# Exploring mutations in a minibinder for dUTP diphosphatase

The target is dUTP diphosphatase, represented by this sequence: MLEQLKELLEMQRELDNAILKEHGNVYDRNIAEKNKISLLVELGEMMNELPTYFKHWKFTAENNREKALVEYVDALKFELSLFNYYKETVEYMNEYDNYDKLIKSTLKLSEVLLTCIICLSESEVKLSLEWLFNIGNYLGFTWEEIYNTYKKKNAVNYERLKNGY

The starting binder has 90 residues: GPTAFDPAALARLRELAAILQRNPGDVISYADLIITLHRENERASRAIKALGPGTPEAAPYERTREKVAEMRRAAFEGDYDRLGEILRSI

The predicted pose of the binder on its target:
């Protein structure tokens, strides 16, 4: 897991640099703030695909796990972007060595989501990333699914950039 | 043996454990607990790196990291009674 996470961080750094160059932008505090907002939007979009967790007022509700995973990975993209901007490293993040060993929490989903969001700051971005993985584990997304979905999405984003989309 | 917690951080951890025992759904206090534990782990890790892993001088910081790991597990499980027990052992 740790080596794959390092790979994703490098892939995200390259994509971010390419996007910035194409638009003549610099990754600064204004871009970072927009990326925090974008991360929150993607977590909301993810939950919109998982109505059984919160829409108690609907007679029927069905989750779309595949779309939720895609939106989760969009949130991960912005998290990795912020992680790179704040210049954090993963070498001593023991919990990332063993995604599947993350302890199942008795916390409610709202508490897991809010903890991720509260920690989304320059000083706590390592915790925010850990809590994003706790969200994924809570929802039953495997590391392999997350990793493979990110690589597919990064490739599409890069092709769009090269083709001017 | 002894640990090397910052005394202010340890006092805060004890305060937060008591808050969460009374109100386990207080997400602000929970985040503060997780942040405080993380910062103590980072501080201990820097000291171990500077002193040399496995040396007698680093041992109190290694014990600090062990206690932080125990407390993080209790916090992830929402077991604030266990958290309090760990803190009393320090």
């Amino acid at each position: 897991m740790l080596e794959q996470l390092k790979e994703l961080l490098e892939m995200q750094r390259e994509l971010d640099n390419a996007i910035l160059k194409e638009h003549g932008n610099v990754y600064d505090r204004n871009i970072a703030e927009k990326n925090k907002i974008s991360l929150l939007v993607e977590l909301g979009e993810m939950m919109n695909e998982l109505p059984t967790y919160f829409k108690h007022w609907k007679f029927t509700a069905e989750n779309n796990r595949e779309k939720a995973l895609v939106e989760y990975v969009d949130a991960l993209k912005f998290e990795l972007s912020l992680f790179n901007y704040y210049k954090e490293t993963v070498e001593y993040m023991n919990e990332y060595d063993n995604y599947d060993k993350l302890i199942k929490s008795t916390l409610k989903l709202s508490e897991v989501l809010l903890t991720c969001i509260i920690c989304l700051s320059e000083s706590e971005v390592k915790l925010s990333l850990e809590w994003l993985f706790n969200i994924g584990n809570y929802l039953g997304f495997t590391w392999e699914e997350i990793y493979n979905t990110y690589k597919k999405k990064n490739a599409v984003n890069y092709e769009r950039l090269k083709n001017g989309y | 043996g002894p640990t090397a917690f910052d005394p202010a951080a340890l006092a805060r951890l004890r305060e937060l454990a008591a808050i969460l025992q009374r109100n386990p759904g207080d997400v602000i206090s929970y985040a503060d607990l997780i942040i405080t534990l993380h910062r103590e782990n980072e501080r201990a890790s820097r000291a171990i790196k500077a002193l040399g892993p496995g040396t007698p001088e680093a041992a109190p910081y290694e014990r600090t990291r062990e206690k932080v790991a125990e407390m993080r597990r209790a916090a992830f499980e929402g077991d604030y009674d266990r958290l309090g027990e760990i803190l009393r052992s320090i």

The site is largely helical. Binder helix 2 lays Val27, Tyr30, Ala31, Ile34 and Ile35 across a hydrophobic patch that includes target Leu114, Ile118, Leu127 and Trp131. Binder Arg39, Glu42 and Arg72 form salt bridges with target Glu124, Lys126 and Glu130, respectively. On binder helix 3, Phe76 and Glu77 meet a target loop at Ser105 and Thr106.

Every structure and outcome here is computed, and none rests on a binding measurement. Each design mutates the running best, initially the starting binder, and is compared with it.

## Design 1: I34M, M71L, Y80H

What follows from changing two hydrophobic side chains, with I34M and M71L, alongside Y80H?

Result: Predicted binding is much weaker. Ile34 originally rests on target Leu127 and Trp131, Tyr80 grazes target Leu107, and Met71 has no steady partner. The variant cannot be placed reliably. Flexible methionine may fit the patch poorly, but no mutation is isolated.

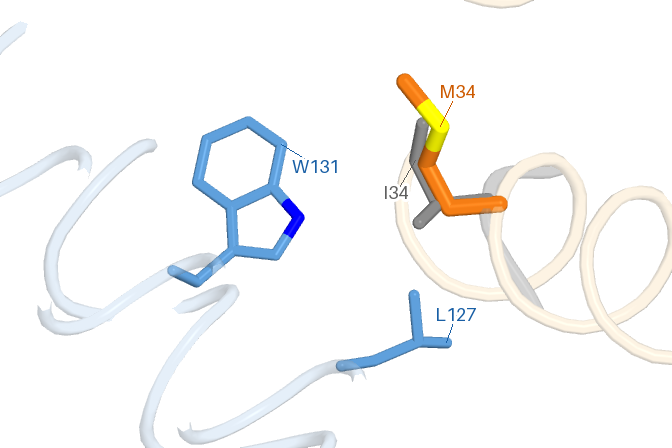
I34M overlaid on the earlier pose, with the old side chain gray, the new one orange, and target Leu127 and Trp131 blue. The close-ups each come from a single predicted structure, whose polar contacts are dashed; only those that persist from model to model count as bonds in the text.

## Design 2: R73D, F76D

How does helix 3 take two aspartates, R73D and F76D?

Result: Predicted binding is essentially unchanged. Position 76 trades its contact with target Trp131 and backbone hydrogen bond to Ser105 for contact with target Lys104, which the previously unengaged position 73 also brushes. Attraction to that lysine may offset the lost ring. The starting binder stays.

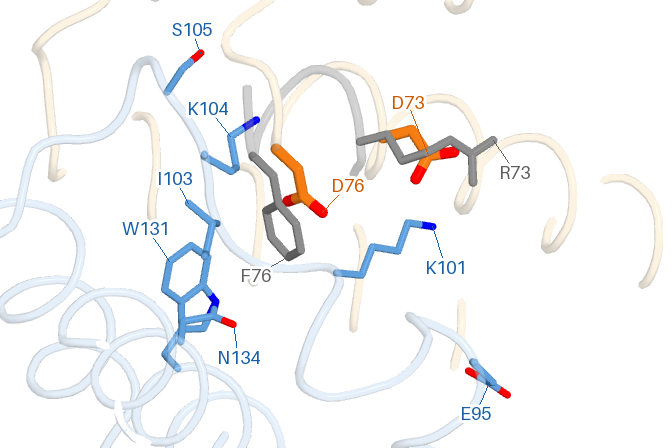
R73D and F76D near target Lys104, Ser105 and Trp131.

## Design 3: I35F, H38L, R72I

Does the site suit the more hydrophobic face made by I35F, H38L and R72I?

Result: The calculation strongly disfavors it. Originally, Ile35 nestles among target Cys119, Glu124 and Leu127, and His38 meets target Lys126 and Leu127. No dependable pose emerges, perhaps because Phe35 crowds its neighbors or because Ile72 cannot form the salt bridge to target Glu130.

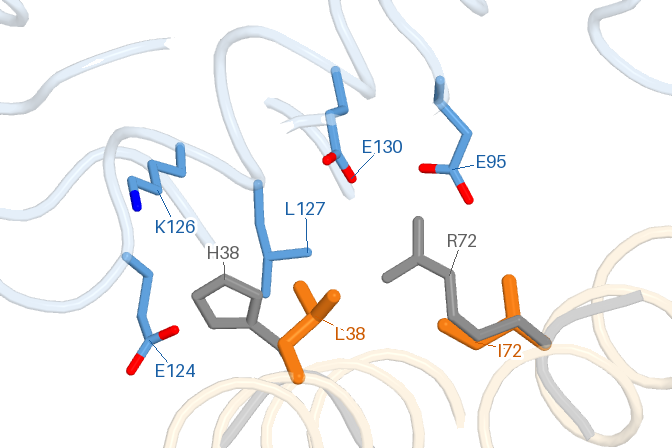
H38L and R72I overlaid on the earlier pose, near target Lys126, Leu127 and Glu130.

## Design 4: Y30F, F76W

What if Y30F removes a hydroxyl while F76W enlarges a ring?

Result: By the model, this design is less likely to bind. Both original rings touch target Trp131, and Tyr30 also reaches target Leu107 and Thr115. The new arrangement is uncertain, so neither mutation can be singled out.

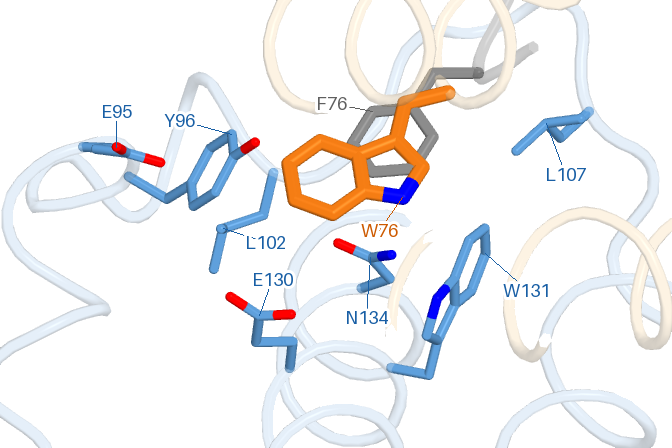
F76W near target Leu102, Trp131 and Asn134.

## Design 5: H38F

How does H38F, a nonpolar ring replacing a polar one, fare alone?

Result: It is predicted to destabilize the complex. His38 lies against target Lys126 and Leu127, where phenylalanine seems plausible, but without a trustworthy pose the contacts offer no explanation.

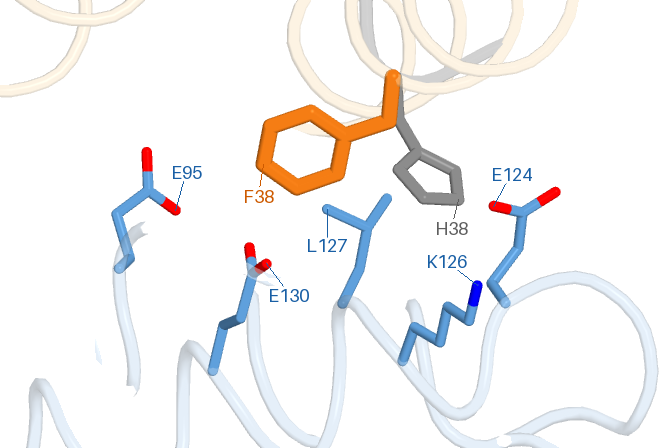
H38F overlaid on the earlier pose, beside target Lys126 and Leu127.

## Design 6: P24A, F76I

What happens when P24A removes a loop proline and F76I introduces a branched side chain?

Result: Predicted binding is sharply reduced. Pro24 only skims target Glu111, whereas Phe76 engages target Ser105 and Trp131. The variant's placement is unresolved; a looser loop or an awkward fit at 76 could contribute.

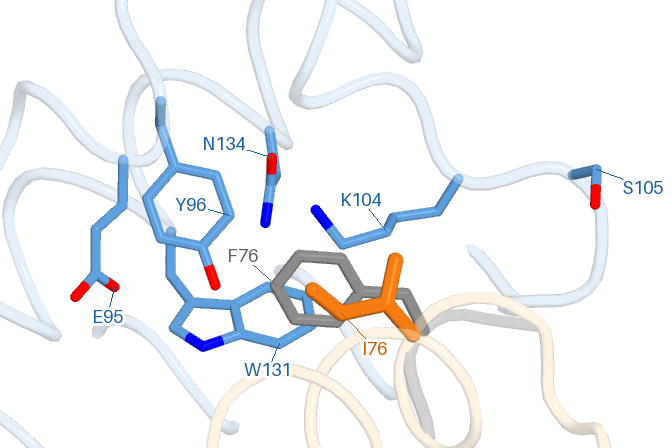
F76I near target Lys104, Ser105 and Trp131.

## Design 7: A69K

Does a positive charge on helix 3, from A69K, matter?

Result: The model finds this design far less likely to bind. It yields no reliable pose, and since Ala69 has no lasting target contact, the contacts leave the loss unexplained.

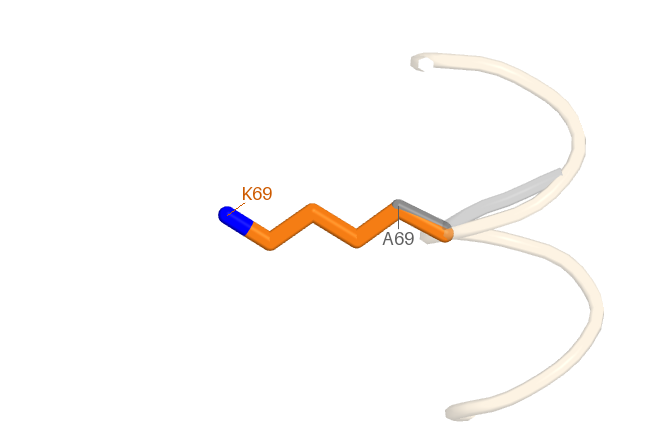
A69K overlaid on the earlier pose, with no target residue close enough to draw.

## Design 8: Y30F, Y80K

What comes of replacing two tyrosines through Y30F and Y80K?

Result: Predicted binding is weaker. Position 30 loses its hydroxyl near target Thr115, and position 80, on helix 4, loses a ring that grazes target Leu107. The new contacts are uncertain. Both designs containing Y30F are disfavored, though neither isolates it.

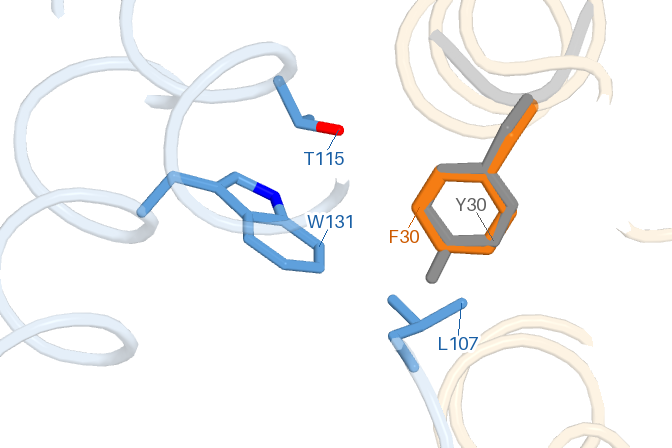
Y30F overlaid on the earlier pose, near target Leu107, Thr115 and Trp131.

## Design 9: I35Y, F76K

How does the binder respond when I35Y adds a ring and F76K exchanges one for a charge?

Result: The pair is predicted to destabilize the complex severely. No convincing pose remains. Tyrosine may be too bulky for Ile35's place by target Cys119 and Leu127, echoing design 3, although removing Phe76 from target Trp131 could also matter.

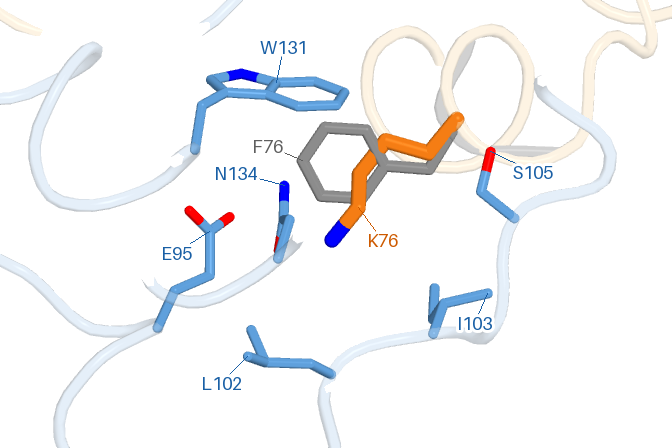
F76K overlaid on the earlier pose, near target Ser105 and Trp131.

## Design 10: G25Y, E77N

What do a bulkier loop residue, G25Y, and a shorter, neutral side chain, E77N, do together?

Result: The calculation disfavors them. Gly25 originally skims target Glu111, while Glu77 touches target Ile103 and has a backbone hydrogen bond to Thr106. With the variant's position unclear, either mutation could be responsible.

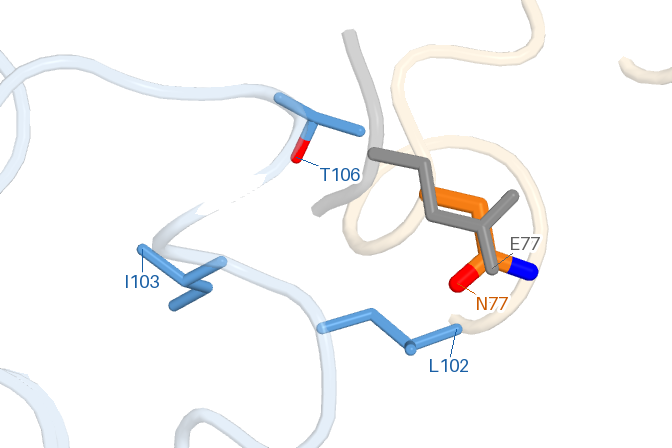
E77N near target Leu102, Ile103 and Thr106.

## Design 11: Y30I, I34Q, F76Q

What if Y30I shrinks one side chain while I34Q and F76Q introduce amides?

Result: Predicted binding is stronger. Ile30 touches target Glu111 in place of Leu107, Thr115 and Trp131. Gln34 still lies against target Leu127 and Trp131. Gln76 keeps the backbone hydrogen bond to target Ser105 and adds a main-chain pairing with Thr106.

Removing two rings may let the binder settle against this loop, though the credit cannot be divided. All three mutations enter the running best.

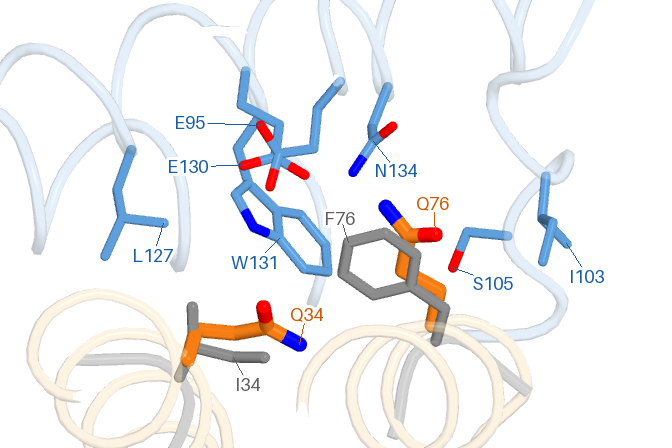
F76Q and I34Q near target Ser105, Leu127 and Trp131.

## Design 12: A69K

How does A69K behave in this background?

Result: Predicted binding stays about level. Like alanine, Lys69 finds no steady partner. Elsewhere, Gln76 gains a hydrogen bond to target Asn134, and Arg73 loses touch with target Ile103. The contrast with design 7 shows that background matters. A69K is not kept.

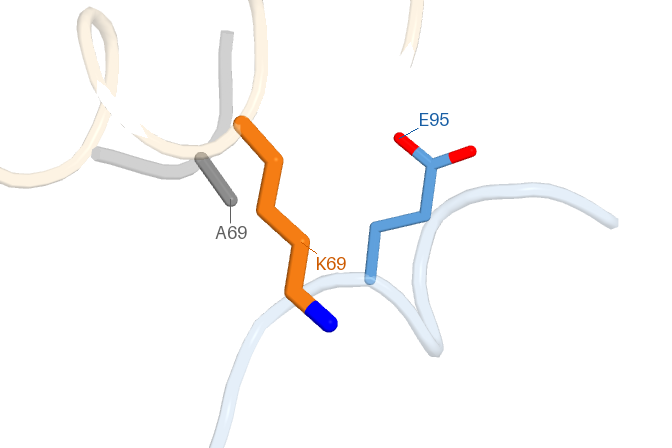
A69K with target Glu95.

## Design 13: E77H

What does E77H do by replacing an acid with an imidazole ring?

Result: It is predicted to stabilize the complex. His77 retains the contact with target Ile103 and the backbone hydrogen bond to Thr106, and makes a further hydrogen bond to that threonine. Histidine can donate or accept such bonds, which plausibly suits this loop. E77H joins the running best.

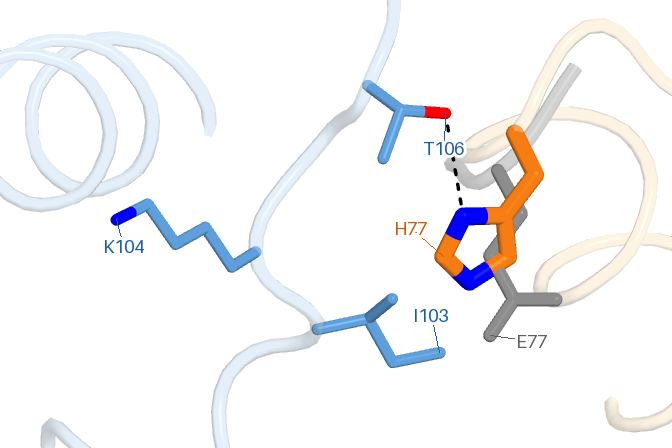
E77H beside target Ile103, Lys104 and Thr106.

## Design 14: V27L, R72L, Q76N

What is the effect of two leucines, V27L and R72L, with a shorter amide, Q76N?

Result: Predicted binding is greatly reduced. Leu72 loses arginine's salt bridge to target Glu130 and hydrogen bond to Tyr96. Asn76 holds target Ser105 but gives up Thr106 and Trp131. Leu27 keeps target Leu114 while trading Ile118 for Glu111. The losses on helix 3 seem the likeliest cause.

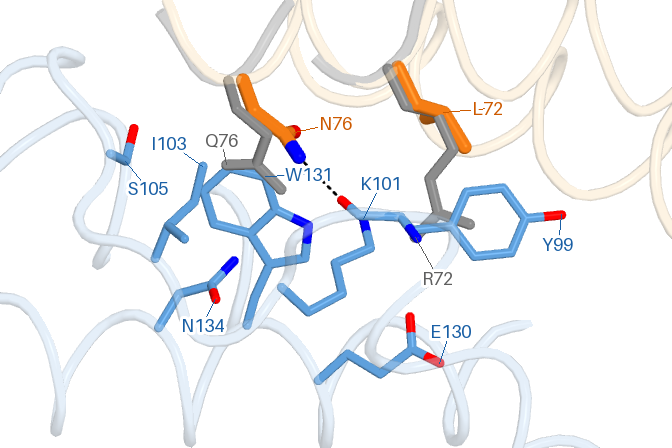
Q76N and R72L near target Ser105, Glu130 and Trp131.

## Design 15: G25Y

How does the loop mutation G25Y fare by itself?

Result: It is heavily disfavored by the calculation. Where glycine brushes target Glu111, tyrosine leans on target Lys108, and binder Arg72 loses its hydrogen bond to target Tyr96. Glycine may permit a loop shape that seats the whole binder better.

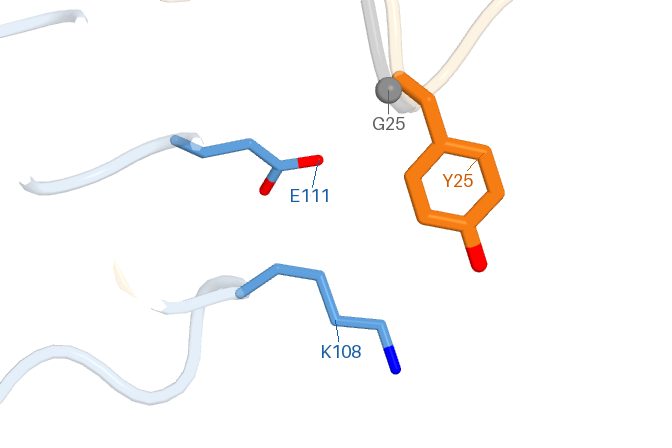
G25Y with target Lys108 and Glu111.

## Design 16: E42N, R65K, A75P

What happens when E42N removes a charge, R65K conserves one and A75P puts proline in helix 3?

Result: The design is much less likely to bind, by the model. Asn42 loses the salt bridge to target Lys126, while Lys65 preserves one to target Glu95. Position 75 goes from grazing target Leu107 to touching Trp131. Binder Ile30 shifts from target Glu111 to Trp131, and binder Ile35 leaves target Cys119 and Leu127. Proline may distort the helix, compounding the lost charge pair.

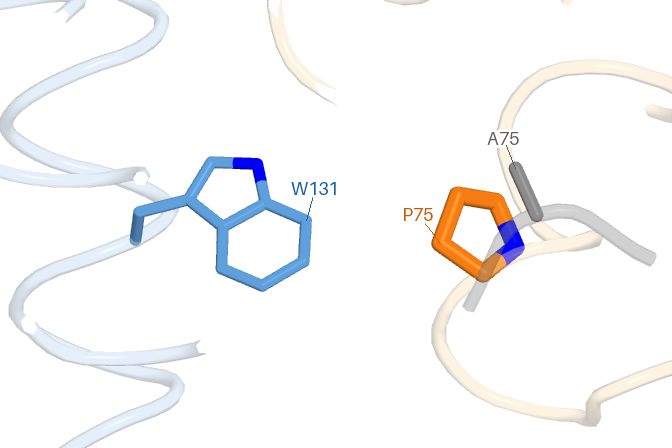
A75P beside target Trp131.

## Design 17: P24A, K49R, R65Q

How do P24A in the loop, K49R on helix 2 and R65Q on helix 3 combine?

Result: Predicted binding is far weaker. Beforehand, Pro24 skims target Glu111, Lys49 has no stable partner, and Arg65 pairs with target Glu95. The variant has no well-defined pose. Losing that charge pair may matter, as may P24A, shared with design 6.

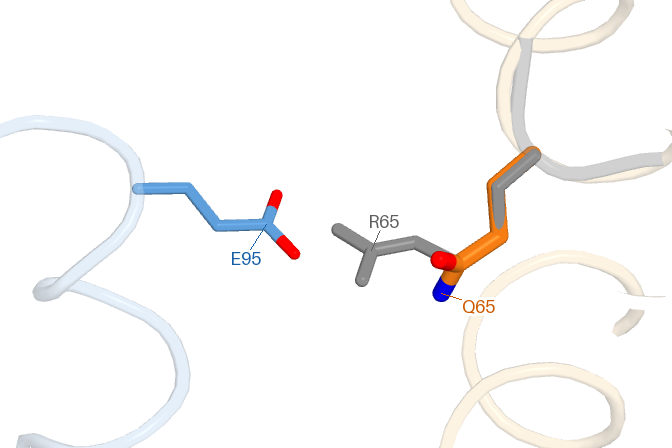
R65Q overlaid on the earlier pose, near target Glu95.

## Design 18: H38F, R73E

What if H38F comes with a charge reversal, R73E?

Result: Predicted binding is greatly improved. Phe38 keeps histidine's contacts with target Lys126 and Leu127 and also reaches Tyr92. Position 73 exchanges contact with target Ile103 for a salt bridge to Lys101. Binder Ser45 and Arg65 gain hydrogen bonds to target Glu95, although Arg65 loses its salt bridge there and His77 loses its backbone hydrogen bond to target Thr106.

Aromatic packing and complementary charge may both help. Since H38F alone is disfavored in design 5, any benefit from it presumably depends on R73E or the earlier mutations. Both are kept.

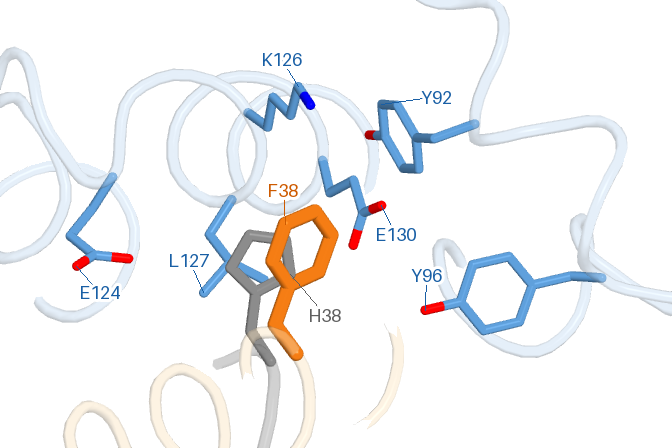
H38F among target Tyr92, Lys126 and Leu127.

## What this target wants

Design 18 is the overall best, carrying Y30I, I34Q, H38F, R73E, F76Q and E77H. Its predicted binding is far stronger than the starting binder's, and its interface is modelled with confidence.

Its sequence is: GPTAFDPAALARLRELAAILQRNPGDVISIADLQITLFRENERASRAIKALGPGTPEAAPYERTREKVAEMREAAQHGDYDRLGEILRSI

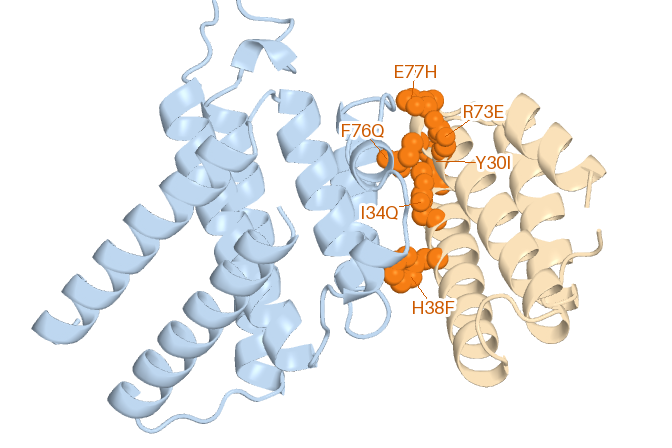
The final complex, with the target pale blue, the binder pale orange and the mutated side chains as orange spheres.

On helix 2, the predictions favor compact hydrophobic side chains at binder positions 27, 30, 31 and 35, covering the target from Glu111 to Leu127. Beside them, Gln34 lies over target Trp131, and in this background Phe38 reaches target Tyr92. At the target loop around Ser105 and Thr106, they favor the hydrogen bonding of binder Gln76 and His77.

Around this core, the favored design matches charges: binder Arg39 and Arg72 face target Glu124 and Glu130, while binder Glu42 and Glu73 face target Lys126 and Lys101. Binder Asn41, Ser45 and Arg65 supply hydrogen bonds to target Glu95.

The predictions argue against tyrosine at binder position 25. They also disfavor designs with aromatic rings at 35, aliphatic replacements for Arg72, alanine at 24 or proline at 75, although those mutations appear only alongside others.